Shaping a nanobody against odorant-binding protein 1

A surface that mixes nonpolar side chains, charged groups and exposed backbone poses a matching problem. A binder must cover the greasy parts while offering partners to the polar groups it takes away from water. Here that surface is a patch of helices and loops on odorant-binding protein 1 from Trichogramma, and the binder is a nanobody. All structures and binding effects below are computed predictions, and none has been measured.

Target sequence: MKLKVSGSIMFILSIYLLNVQCAKMSLEELKKMVKPISSTCKKKNNVPEDLLLASYSGVFAREKSLMCYYRCLATMLKVMNKQGQFSLDKMFAQVDLLVVEELAPRIKEIAKDCYDSTPKVDDACEYTYDLVVCAYNIDSSLSVLSR

Starting nanobody: QVQLVESGGGSVQAGGSLRLSCAASGNIYYINGLGWFRQAPGKEREGVAALILNAGKTYYADSVKGRFTVSLDNAKNTVYLQMNSLKPEDTALYYCAASRGINVPLVFKPEEWNYWGQGTQVTVSA

Numbering runs sequentially along each chain rather than following an antibody scheme. Mutations are always in the binder, and each mutant is compared with the parent, the best design so far.

I31S is predicted to diminish binding sharply. In CDR1, I31 hydrogen-bonds to target N137 through its backbone. Serine has the same backbone, yet the mutant has no reliable modelled pose, so a bulky nonpolar side chain may help hold the loop in shape.

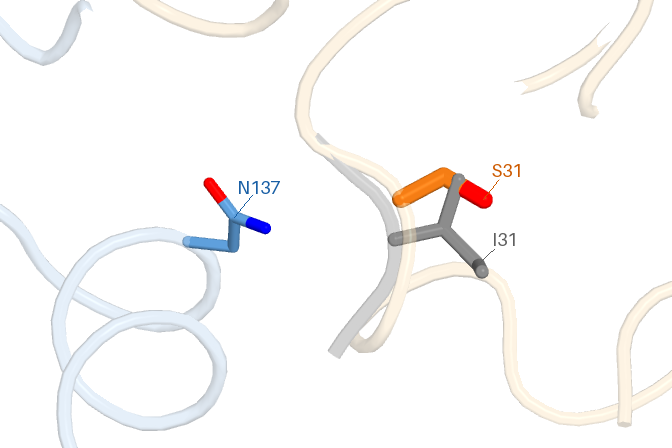
I31S beside target N137, with the old side chain gray, the new one orange and the target blue. The close-ups each come from a single predicted structure, whose polar contacts are dashed; the text goes by what most predictions agree on, which may be fewer bonds.

I102L scores far below the parent. I102, in CDR3, forms a backbone-to-backbone hydrogen bond with target F60, and with leucine the docking becomes uncertain. Isoleucine branches close to the backbone and favors extended conformations, which may support this pairing.

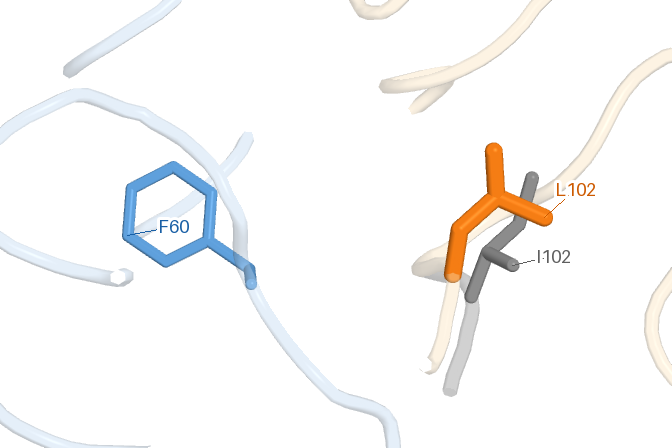
I102L beside target F60.

N27S/R100L/V104M brings a large predicted loss. In the parent, N27 of CDR1 rests against target S117. In CDR3, R100 forms a salt bridge with target D130, and V104 grazes target V59. Leucine cannot keep the bridge, but with three mutations and no dependable pose, the blame cannot be assigned.

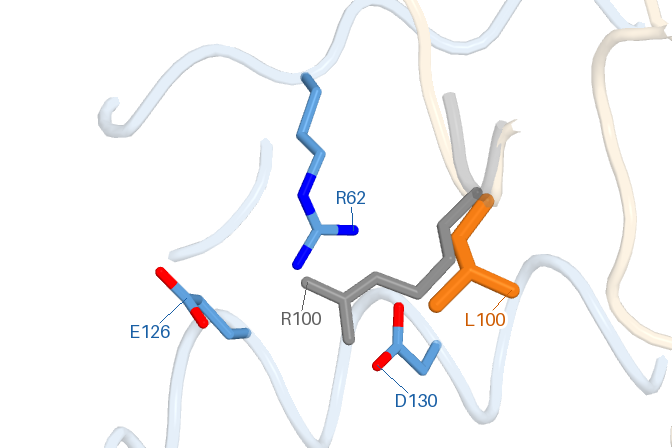
R100L laid onto the parent's pose, near target R62, E126 and D130.

For R100Y, the predicted effect is strongly negative. R100 lies against target R62, so tyrosine would relieve a close approach of like charges, but it also gives up the bridge to target D130. No convincing complex emerges, suggesting that the attraction outweighs the repulsion.

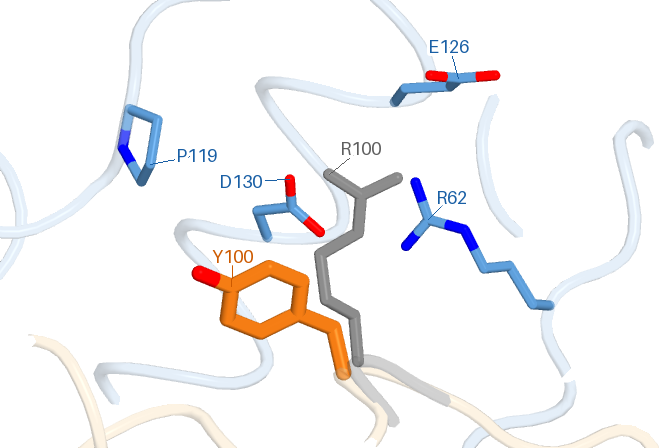
R100Y laid onto the parent's pose, near target R62, P119 and D130.

With N54D, the modelled interface deteriorates badly. N54, in CDR2, sits against target Y136 and N137 and hydrogen-bonds to the latter. Aspartate has a similar shape but carries a negative charge. The cost of partly burying that charge may explain why the mutant finds no settled pose.

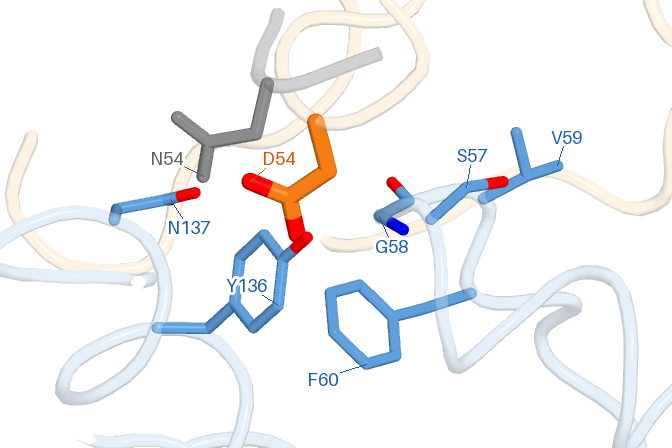
N54D laid onto the parent's pose, near target G58, Y136 and N137.

Y29L/A55P/K57R also scores far below the parent. Y29, in CDR1, covers target C134 and I138 while its backbone bonds to target N137. In CDR2, A55 brushes target S57, G58 and V59, and K57 just reaches that same valine. Proline could strain the loop, but the mutant cannot be placed reliably and no mutation is isolated.

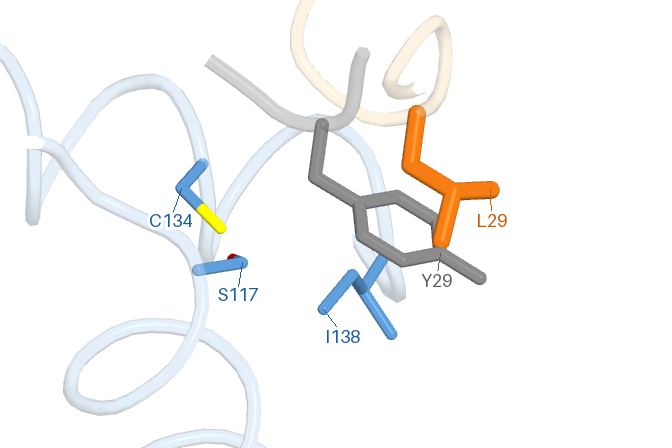
Y29L beside target S117, C134 and I138.

N32V/A55Q is predicted to diminish binding greatly. N32, in CDR1, touches target V133 and hydrogen-bonds to the backbone of target G58. Valine cannot make that bond, and glutamine adds length where A55 makes only light contact. Without a trustworthy pose, the contacts cannot tell us whether one mutation or the combination is responsible.

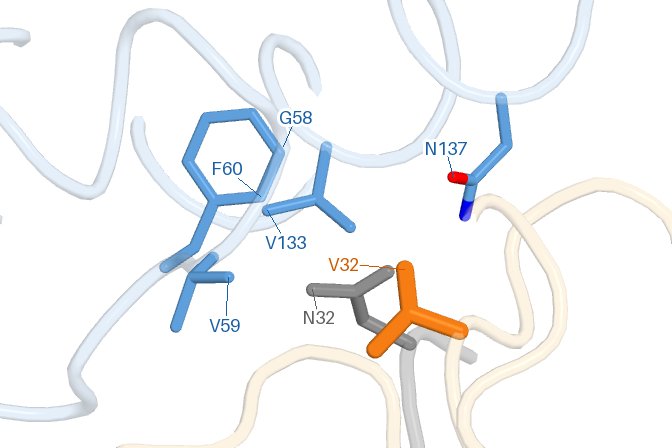
N32V beside target G58, F60 and V133.

Y29N/N54G/K57L scores about level with the parent and is not carried forward. N29 keeps the tyrosine's contacts with target C134, I138 and N137, so a ring is apparently dispensable in this combination. G54 gives up the asparagine's packing and hydrogen bond for glancing contacts, and L57, like lysine, only skims target V59. The effects may each be small, or they may cancel.

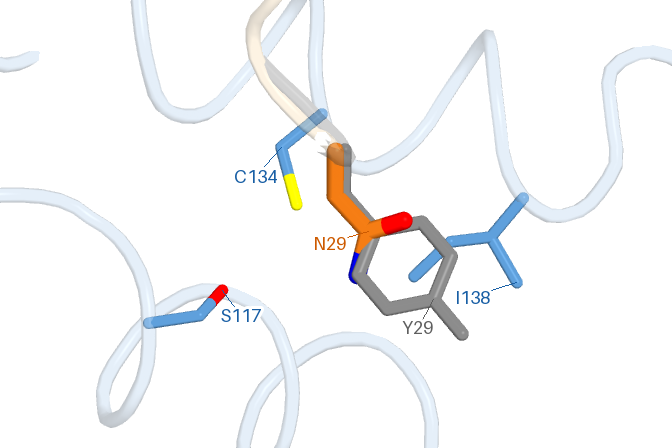
Y29N beside target S117, C134 and I138.

With N32W/R100L/N103A, the modelled interface deteriorates severely, leaving no clear pose. The new side chains cannot make the bond from N32 to target G58, the bridge from R100 to target D130, or the bonds from N103, in CDR3, to target E63 and the backbone of target R62. Tryptophan may also be too large beside target V133. Any of these could contribute.

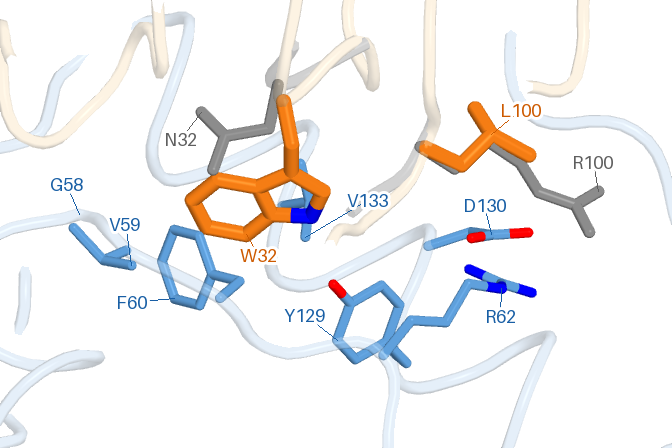
N32W and R100L laid onto the parent's pose, near target G58, R62, D130 and V133.

Y29D gives a large predicted loss. The parent's contacts with target C134 and I138 give way to an ill-defined complex. Since the similarly sized asparagine is tolerated in Y29N/N54G/K57L, the likely trouble is a negative charge beside these nonpolar residues.

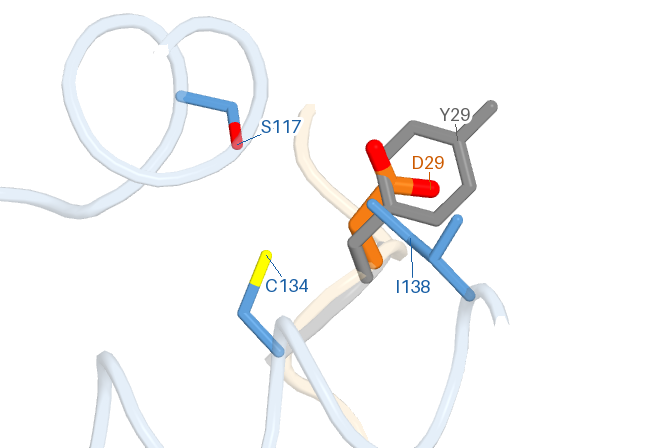
Y29D laid onto the parent's pose, near target S117, C134 and I138.

The predicted effect of A55Q/P105E is strongly negative. A55 hardly meets the target, and P105, in CDR3, has no lasting contact with it, so the contacts do not explain why the docking becomes unreliable. Replacing proline might loosen the loop, but the two mutations are not separated.

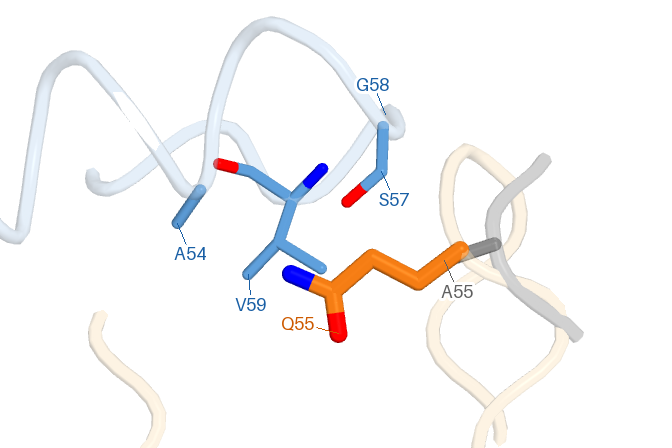
A55Q laid onto the parent's pose, near target S57, G58 and V59.

I31F/N32V is predicted to boost binding greatly and becomes the parent. F31 keeps the backbone bond to target N137. V32 loses the bond to target G58 but now meets target F60 as well as V133, a good nonpolar match. Elsewhere, K57 gains a hydrogen bond to target S57, the R100 backbone gains one to target Y129, and N54 switches its bond from target N137 to the backbone of target Y136. N103 loses its bond to target R62 and its packing against target E63. Since N32V fares badly alongside A55Q, its value may depend on its neighbors, and neither mutation earns the credit alone.

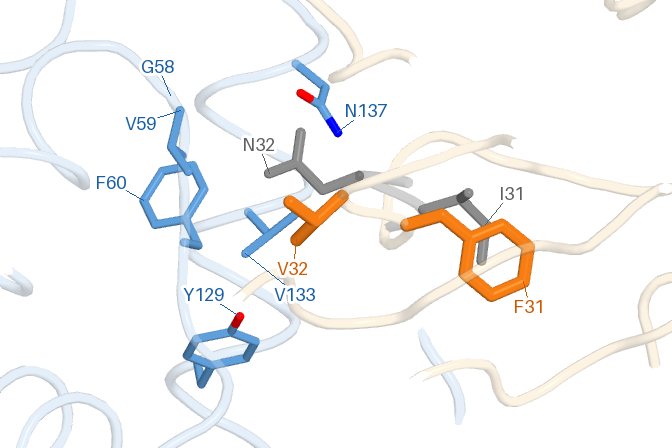
N32V and I31F beside target F60, Y129, V133 and N137.

N54G, now on its own, yields a predicted gain and is carried forward. The asparagine's packing and its bond to target Y136 disappear, and the glycine backbone bonds to target N137 instead. Having no side chain may let the loop approach more closely. Y30 also settles against target D130 and V104 against target V59, while K57 loses its bond to target S57.

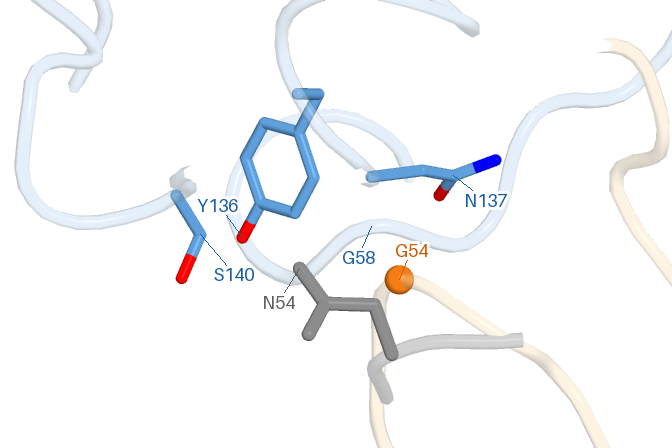
N54G beside target G58, Y136 and N137.

V32L/G101Y scores far below this parent and cannot be docked with confidence. V32 already fits against target F60 and V133, while G101, in CDR3, lightly touches target F60, A61, R62 and Y129. Both mutations add bulk, so crowding at either position is plausible.

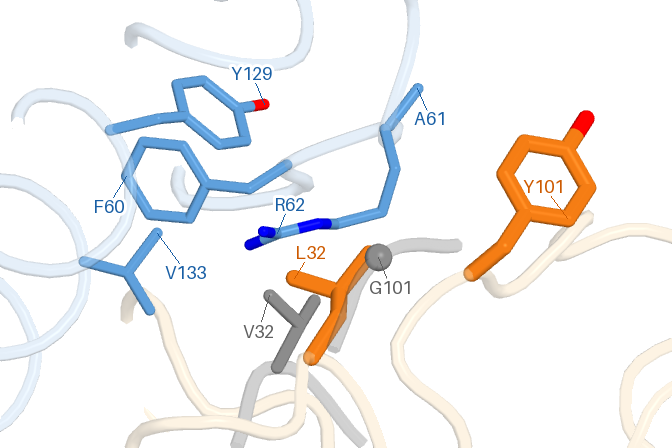
V32L and G101Y beside target F60, R62, Y129 and V133.

With L53I/A55Q/K57I, the modelled interface improves, and all three CDR2 mutations are kept. I53 rests against target N137, which leucine only grazes. Q55 reaches farther than alanine, lying against target S57 and Y136 and hydrogen-bonding to the latter. I57 makes faint contacts where lysine has no steady ones. Meanwhile I102 gains packing against target V59, and Y30 loses its packing against target D130. Glutamine's polar tip seems suited to these neighbors, but A55Q also appears in two large losses, so any benefit probably depends on context.

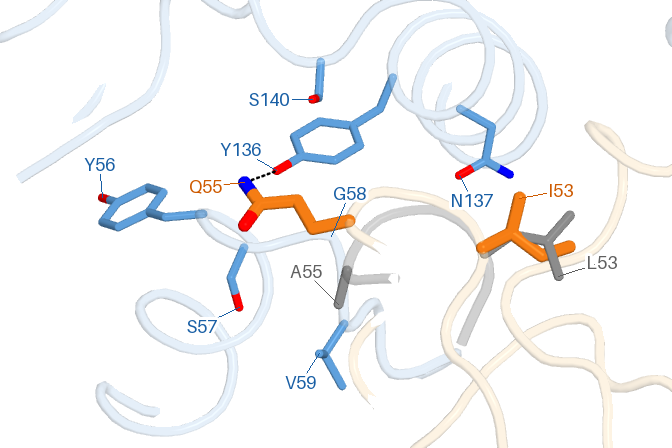
A55Q and L53I beside target S57, Y136 and N137.

Y29I/I53D/I102V is predicted to diminish binding steeply. It replaces the ring that covers target C134, N137 and I138, puts a charge where I53 meets target N137, and shortens the side chain lying on target V59. No stable pose is found, so the three effects cannot be disentangled.

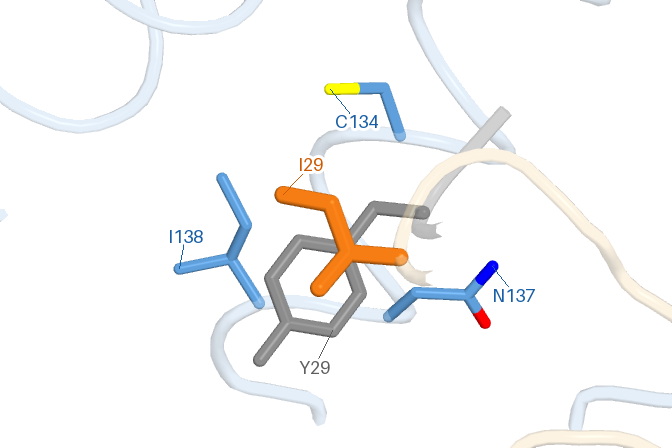
Y29I laid onto the parent's pose, near target C134, N137 and I138.

The best design overall is I31F/N32V/L53I/N54G/A55Q/K57I. It scores far above the starting nanobody, and its interface is predicted with confidence.

Final nanobody: QVQLVESGGGSVQAGGSLRLSCAASGNIYYFVGLGWFRQAPGKEREGVAALIIGQGITYYADSVKGRFTVSLDNAKNTVYLQMNSLKPEDTALYYCAASRGINVPLVFKPEEWNYWGQGTQVTVSA

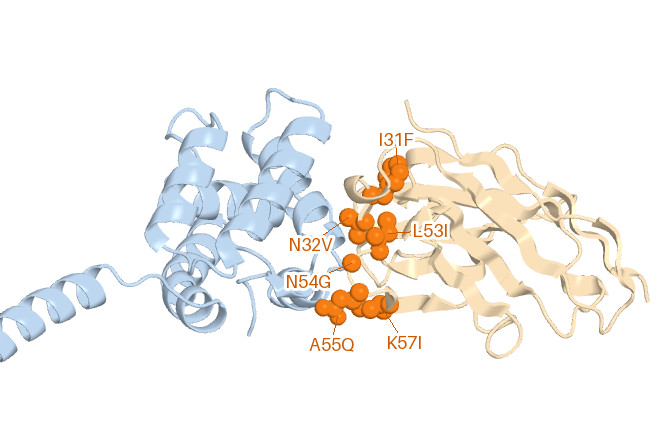
The final complex, with the target pale blue, the binder pale orange and the side chains that differ from the start as orange spheres.

The predictions favor a binder that combines backbone hydrogen bonds with closely fitted side chains. Binder positions 29, 31 and 54 all bond to target N137 through their backbones. The preferred residues are tyrosine at 29 (with asparagine tolerated in one combination), a bulky nonpolar one at 31, and glycine at 54. Valine at 32, paired with F31, covers target F60 and V133, while I53 and Q55, introduced together with I57, extend the contact over target N137, Y136 and S57. In CDR3, the models favor arginine at 100 for its bridge to target D130, and isoleucine at 102, whose backbone pairs with target F60 and A61. They disfavor aspartate at 29 or 54, serine at 31, loss of the charge at 100, even the modest change to leucine at 102, and, less certainly, extra bulk at 32 or 101.